A minibinder for the large ribosomal subunit protein uL5

The target was the large ribosomal subunit protein uL5 from Natranaerobius thermophilus.

Target sequence: MARLLEHYRGEVKPKLKDEMGYKNIMEVPKLEKVVVNMGIGDAKDNPKILDNAVENLEQVTGQKPVVTKAKRSIANFKVRQGMPVGCKVTLRGERMYHFLDKLINVALPRVRDFKGVSPKAFDGRGNYSLGLKEQMVFPELEYDDIERVQGMDIIIATTAETDEEAKKLLERLGMPFSG

Starting binder: DILGPYADEIKAGAPFSDELLSALSEHFGEPKELVKEVLDYVVVRAQAIDPDGFTPRLFANVVYNQLEFEFDRLRQ

A model of the two together, with the target as the first chain:
Amino acid sequence: MARLLEHYRGEVKPKLKDEMGYKNIMEVPKLEKVVVNMGIGDAKDNPKILDNAVENLEQVTGQKPVVTKAKRSIANFKVRQGMPVGCKVTLRGERMYHFLDKLINVALPRVRDFKGVSPKAFDGRGNYSLGLKEQMVFPELEYDDIERVQGMDIIIATTAETDEEAKKLLERLGMPFSG
Amino acid sequence: DILGPYADEIKAGAPFSDELLSALSEHFGEPKELVKEVLDYVVVRAQAIDPDGFTPRLFANVVYNQLEFEFDRLRQ
């Protein structure tokens, strides 16, 4: 059982109910999914870098990634519809909570000059995104596992209806917002 | 962020308004022509993640993070 899931059920969910004034425990916002993406600009021309990124993402998340492919052509970059541009994984359930626990408590503290994550990166509907500049902040990845330093996108979808509710949920789960 | 006012335009994709390209050029300190090329690529890449599931604001946030990655890389 994921530590952060137990924490959510036992402490965070009841606290949010009281604090935000929900009438029904079923109204309390929860995490829905986490999407983790690695965009690889030269994926077509360097399949080794793409393959390594897929391996790195699987190591970090424990789930096999899907290669992302361009939905339309880009003349300036010689990218055609259907060509690979990166890889992603969509995490739900226990794997989602394991990943977030690691992100919040292990990876984010290892970020160079870390000053907190932006409180402004919500979408108005309770969803959040953040970028990591280096995949090496995750402890599963050693120097020899990495062909090239790659950025990662982390998109957190919640059932919250507002950014205020989503922010409070993430704060209670330990997300270190700046400011 | 800076992209918030342009979120619908960014999600729709190229062509991009001169106002958007100028704002990004000033923000990142990069020539407008380079900004146009990188933005177009980054938008296509971000569309491949979840083409139907992102609100314009969430999409724009992802695009901003990816622009930051690309321009930081170019400075190395």

All structures and effects described here were obtained by computation, not by experiment.

Variant 1. Following A48N and I49F, the binder was predicted to bind far more weakly, and the starting design remained the incumbent. In binder helix 3, A48 had rested against target T68, while I49 had touched target N37 and made a backbone hydrogen bond to target K88. The variant could not be placed reliably on the target. The larger side chains may have crowded this patch, but their effects were not separated.

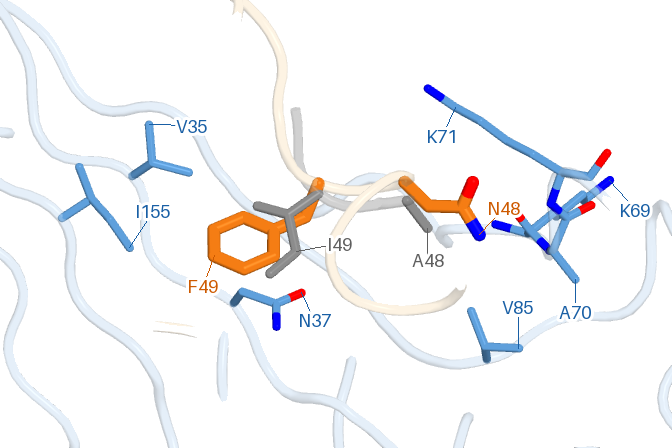
A48N and I49F near target N37, K69 and K71, with old side chains in gray, new ones in orange and target residues in blue. Dashes in these pictures mark polar contacts in a single prediction; the description keeps to bonds found in a majority of the models.

Variant 2. With R57K, predicted binding was preserved. Lysine lay against target D123 as arginine had, suggesting that either long, positive side chain suited this helix 4 position beside an acid. The edit was not kept.

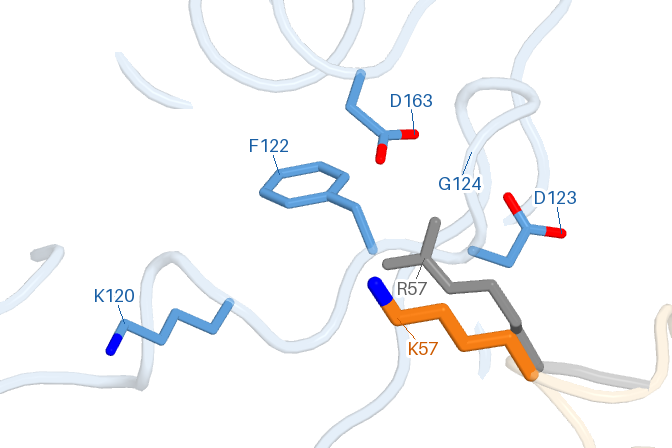
R57K near target K120, F122 and D123.

Variant 3. N61L: a slightly better predicted binder, and the new incumbent. This helix 4 residue gave up a hydrogen bond to the backbone of target A121 but spread its contact from A121 to target F122 and S129. Binder N65 also gained a hydrogen bond to S129. The broader packing may have narrowly offset the lost bond in this design.

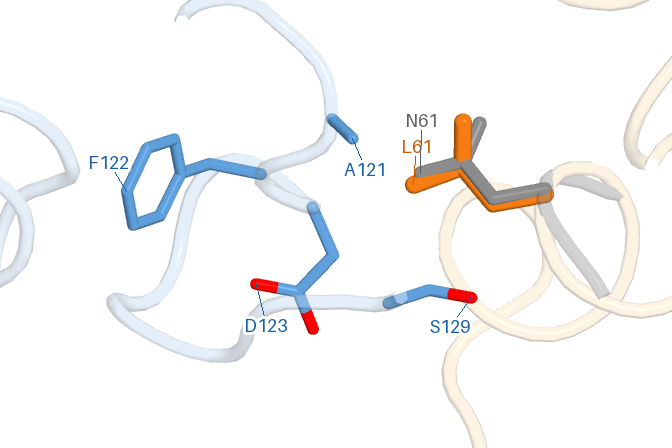
N61L near target A121, F122 and S129.

Variant 4. After V62Y and Q66H, the binder was expected to bind far more weakly, and both edits were dropped. In helix 4, V62 had made nonpolar contact with target I155, and Q66 had hydrogen-bonded to target D153. No dependable model of the complex emerged, so a poor fit of either new ring could only be inferred.

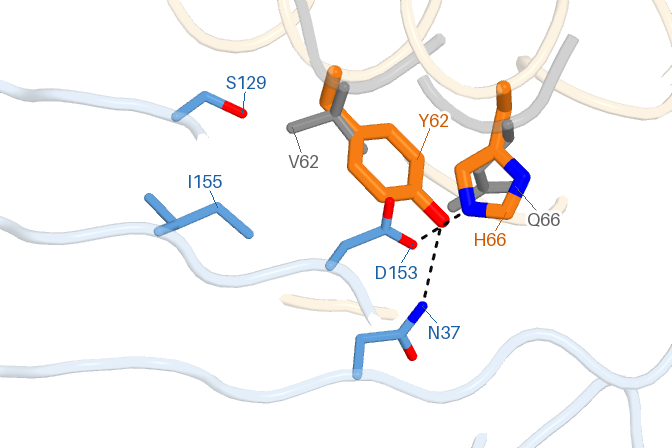
V62Y and Q66H near target S129, D153 and I155.

Variant 5. In the R57H mutant, modelled binding was preserved. Histidine maintained the contact with target D123, although some packing lapsed elsewhere, including that of binder Y41 with target V79. Because histidine is mostly uncharged, position 57 seemed not to require a positive charge. The incumbent stood.

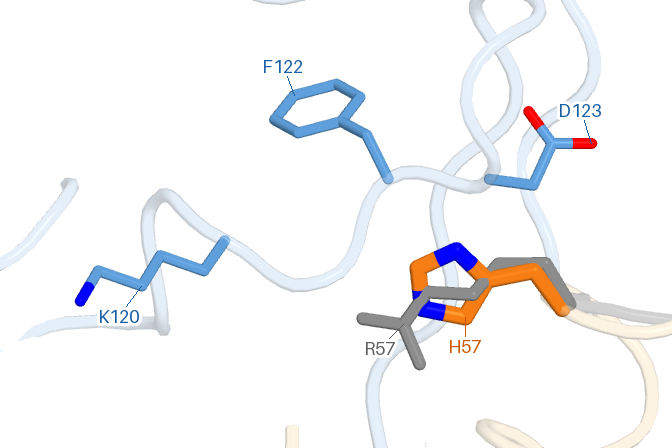
R57H near target K120, F122 and D123.

Variant 6. V38L with V44A: a slightly better binder by prediction, and both helix 3 edits were carried forward. V38 had only grazed target F77, whereas the longer leucine settled against it. Alanine at 44 kept contact with target R72 and I74 but lost target A70. The added hydrophobic contact was a plausible source of the gain, though neither edit was tested alone.

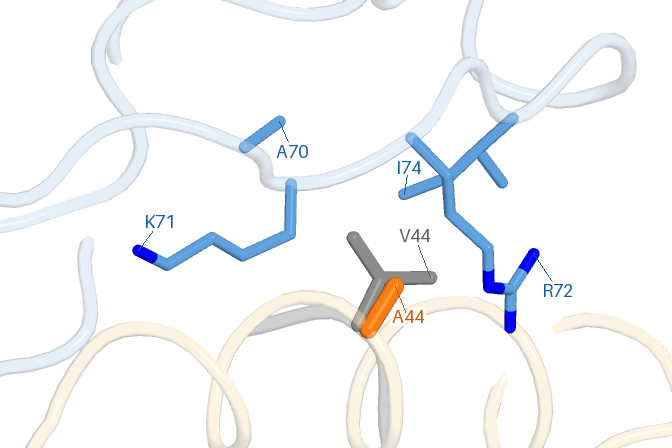
V44A near target A70, R72 and I74.

Variant 7. Following V62Y alone, predicted binding was far weaker, and the edit was rejected. Again the binder found no reliable placement, showing that tyrosine could do this damage without Q66H. The space beside target I155 probably accommodated a compact valine but not a large aromatic ring with a hydroxyl group.

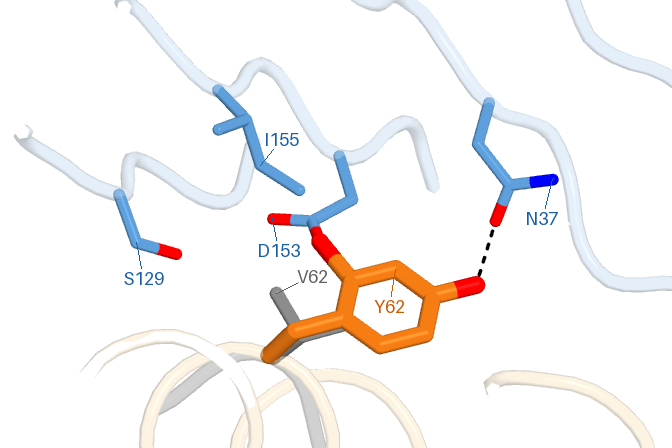
V62Y near target N37, D153 and I155.

Variant 8. With A48N and E70L, computed binding was preserved, and the incumbent stayed. N48 exchanged contact with target T68 for a hydrogen bond to the backbone of target K69, while binder I49 lost its bond to target K88. In helix 4, E70 had only skirted target G39 and G41, and leucine found no lasting partner. Gains and losses may have cancelled.

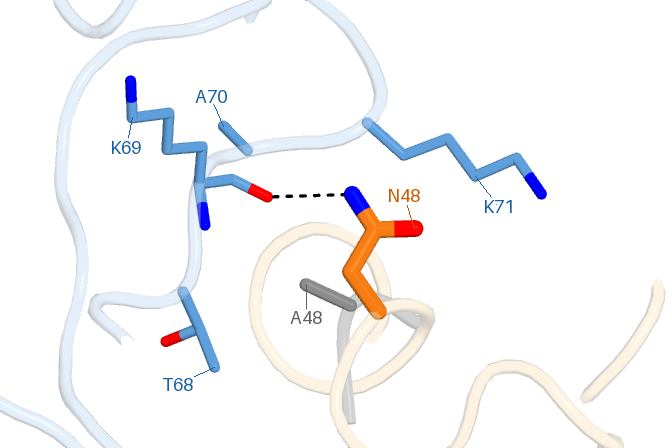
A48N near target T68, K69 and K71.

Variant 9. Y41V: no appreciable change in predicted binding. The helix 3 tyrosine had hydrogen-bonded to the backbone of target I40 and G41 and leaned on target G41, I74 and F77. Valine reached only target V79. New contacts nearby, including a salt bridge from binder E37 to target K78, may have compensated. Y41 was retained.

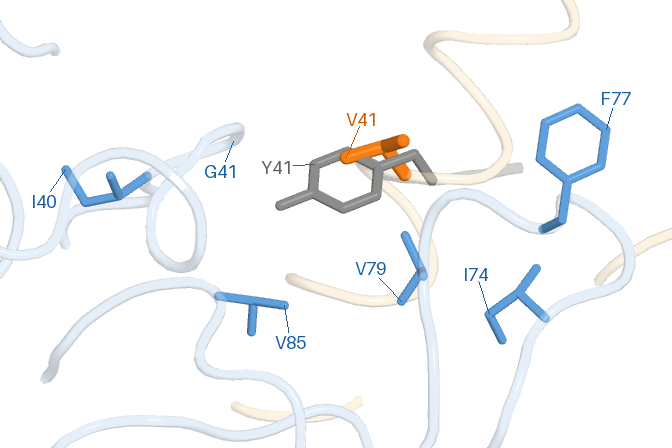
Y41V near target I40, G41, I74, F77 and V79.

Variant 10. Following F69N and R73N in helix 4, the binder was predicted to bind more weakly, and neither edit was kept. F69 had covered target G131, L132, K133, G151 and M152, whereas asparagine offered just a hydrogen bond to the L132 backbone. R73N removed a positive charge close to target R148 but left no stable contact. Lost packing, here and in helix 3, was a possible cause, although neither edit could be singled out.

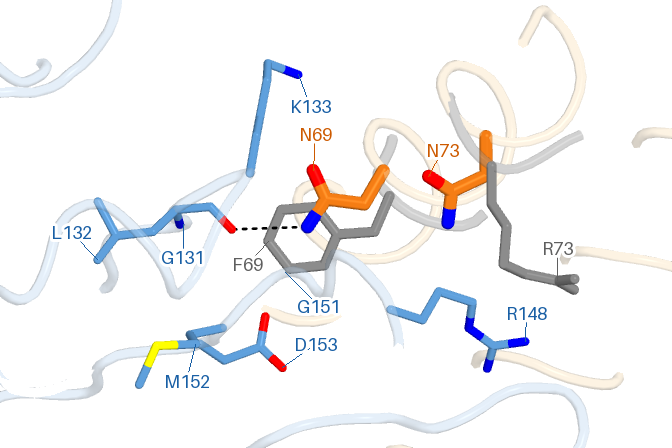
F69N and R73N near target L132, K133, R148 and M152.

Variant 11. In the A44V and R45Q mutant, predicted binding was enhanced, and it became the incumbent. The restored valine regained target A70. Its helix 3 neighbor Q45 kept arginine's contacts with target G39 and V85 and added a hydrogen bond to the V85 backbone, while binder E70 gained one to the backbone of target G41. A neutral amide, able to donate and accept hydrogen bonds, may have suited this exposed backbone, but the credit belonged to the pair.

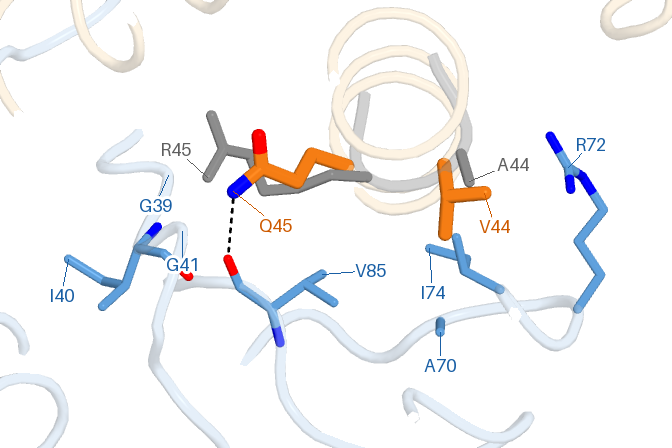
A44V and R45Q near target G39, A70, I74 and V85.

Variant 12. E68I with E70I: essentially no change in modelled binding. Isoleucine could replace neither the salt bridge from E68 to target K133 nor the hydrogen bond from E70 to target G41. These helix 4 interactions appeared dispensable, perhaps helped by new packing such as that of binder D72 against target K133. Both glutamates stayed in the incumbent.

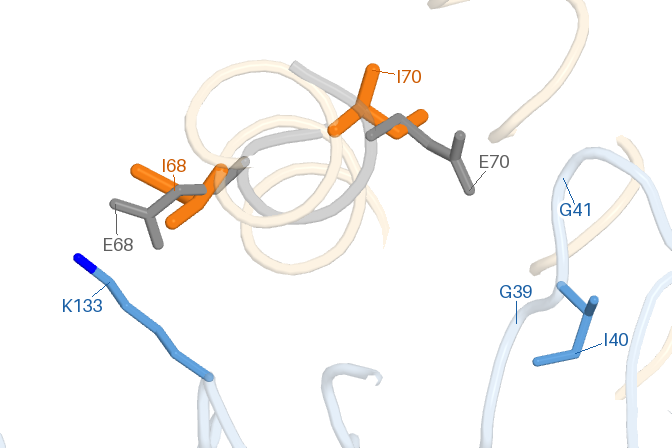
E68I and E70I near target G39, G41 and K133.

Variant 13. After the reversion L61N, the binder was expected to bind about as strongly as before. Leucine's packing against target A121 and S129 gave way to hydrogen bonds with the A121 backbone and with S129, while binder N65 lost its own bond to S129. Leucine was kept, but its earlier slight advantage did not show in this background.

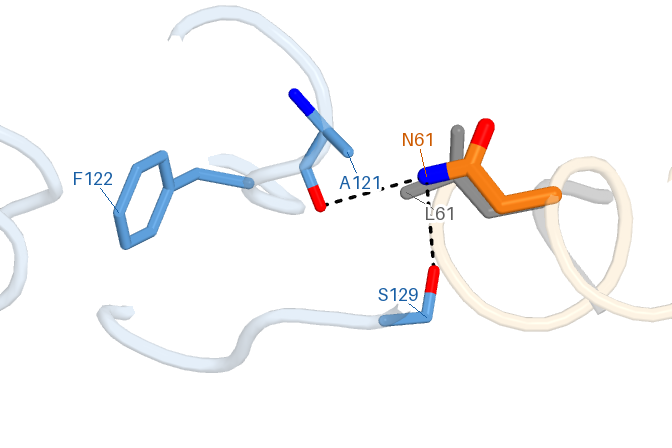
L61N near target A121, F122 and S129.

Variant 14. With R57Q and F69N, predicted binding was preserved, and the incumbent was unchanged. Q57 still met target D123 but lost arginine's hydrogen bond to the backbone of target K120. N69 only brushed the surface that phenylalanine had covered, and binder N65 gained a hydrogen bond to the backbone of target M152. The contacts did not fully explain this tolerance, which cautioned against blaming F69N alone for variant 10.

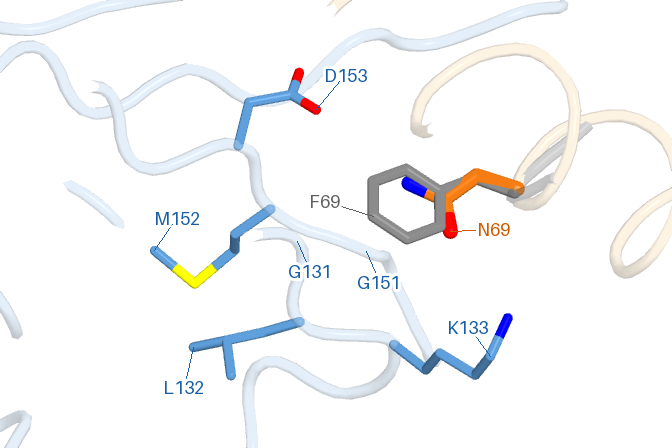
F69N near target L132, K133, G151 and M152.

Variant 15. L61H: no real change in computed binding, so leucine remained. Histidine lay against target A121 and F122 and hydrogen-bonded to the A121 backbone and to target S129. This site, with its accessible polar groups, apparently accepted packing, hydrogen bonding or a mixture about equally.

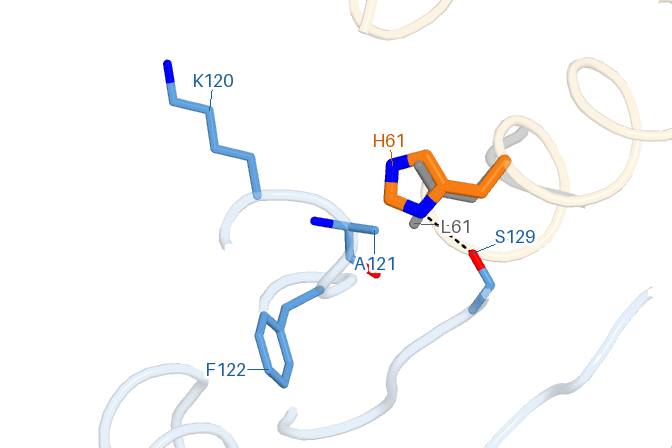
L61H near target A121, F122 and S129.

Variant 16. Following Q47Y and R73H, the binder was predicted to bind about as strongly as before, and neither edit was adopted. In helix 3, tyrosine rested against target R72, which glutamine had scarcely reached. H73 gave up a salt bridge with target D42 but met target R148 without arginine's like charge. Binder D40 also lost its salt bridge to target R72, so the exchanges may have balanced.

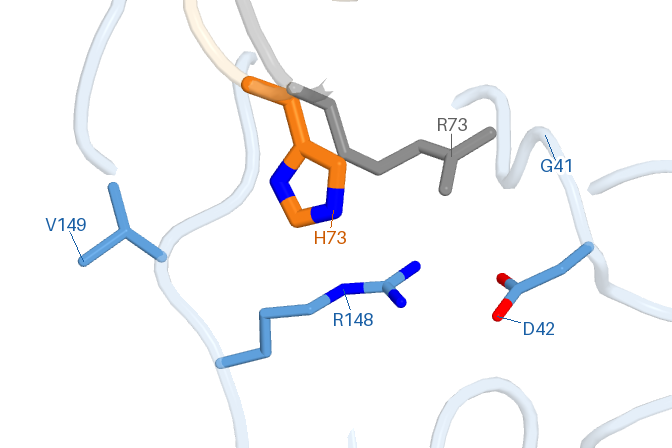
R73H near target D42 and R148.

Variant 17. In the single mutant A48N, predicted binding was diminished, and alanine was retained. Asparagine kept target T68, reached target K71 and hydrogen-bonded to the backbone of target K69. Along the same helix, however, L38 lost target F77, D40 its salt bridge with target R72, and Y41 its hydrogen bond to target G41. The larger residue may have shifted helix 3, at a net cost not seen in variant 8, which differed at binder positions 44, 45 and 70.

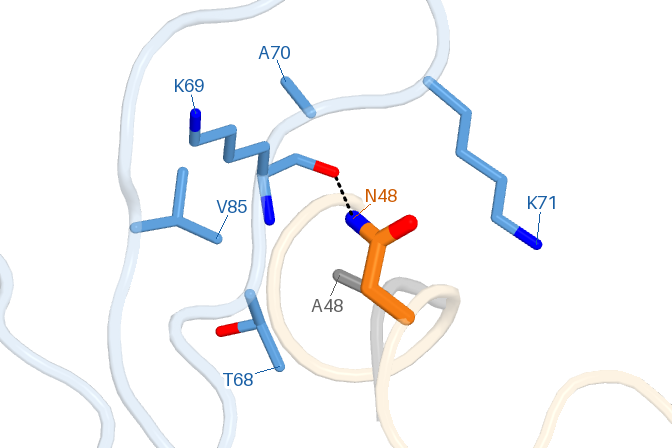
A48N near target T68, K69, K71 and V85.

The best design was variant 11, which carried V38L, R45Q and N61L relative to the start. It was predicted to bind far better than the starting design, and its interface was modelled with confidence.

Final binder: DILGPYADEIKAGAPFSDELLSALSEHFGEPKELVKELLDYVVVQAQAIDPDGFTPRLFALVVYNQLEFEFDRLRQ

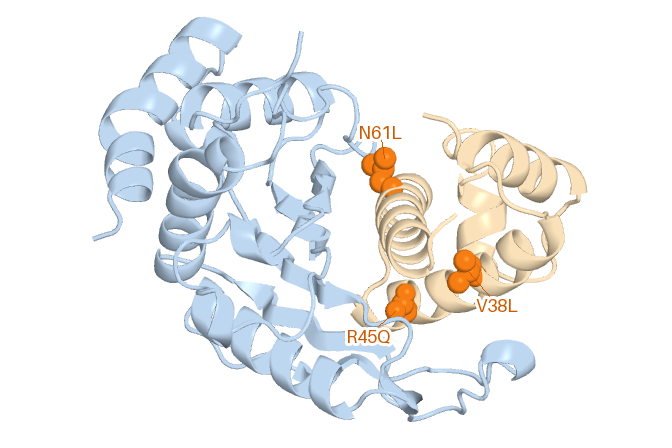
The final complex, with the target in pale blue, the binder in pale orange and the side chains that differ from the start as orange spheres.

The predictions favored a binder that met this target through helices 3 and 4, with compact side chains where the fit appeared close. The clearest cases were binder V62 against target I155 and, less strictly, binder A48 against target T68. In helix 3 they also favored leucine at 38 beside target F77, and valine at 44 beside target A70 and I74 together with glutamine at 45 bonding to the backbone of target V85, although these preferences came from paired edits.

Binder positions 57 and 61 accepted varied side chains, with at most a slight edge for leucine at 61. Positions 41, 68 and 70 tolerated the loss of polar contacts, so a well-connected residue was not necessarily an essential one. The changes to avoid, by prediction, were tyrosine at 62, asparagine at 48 (especially together with phenylalanine at 49), and the joint replacement of F69 and R73 by asparagine.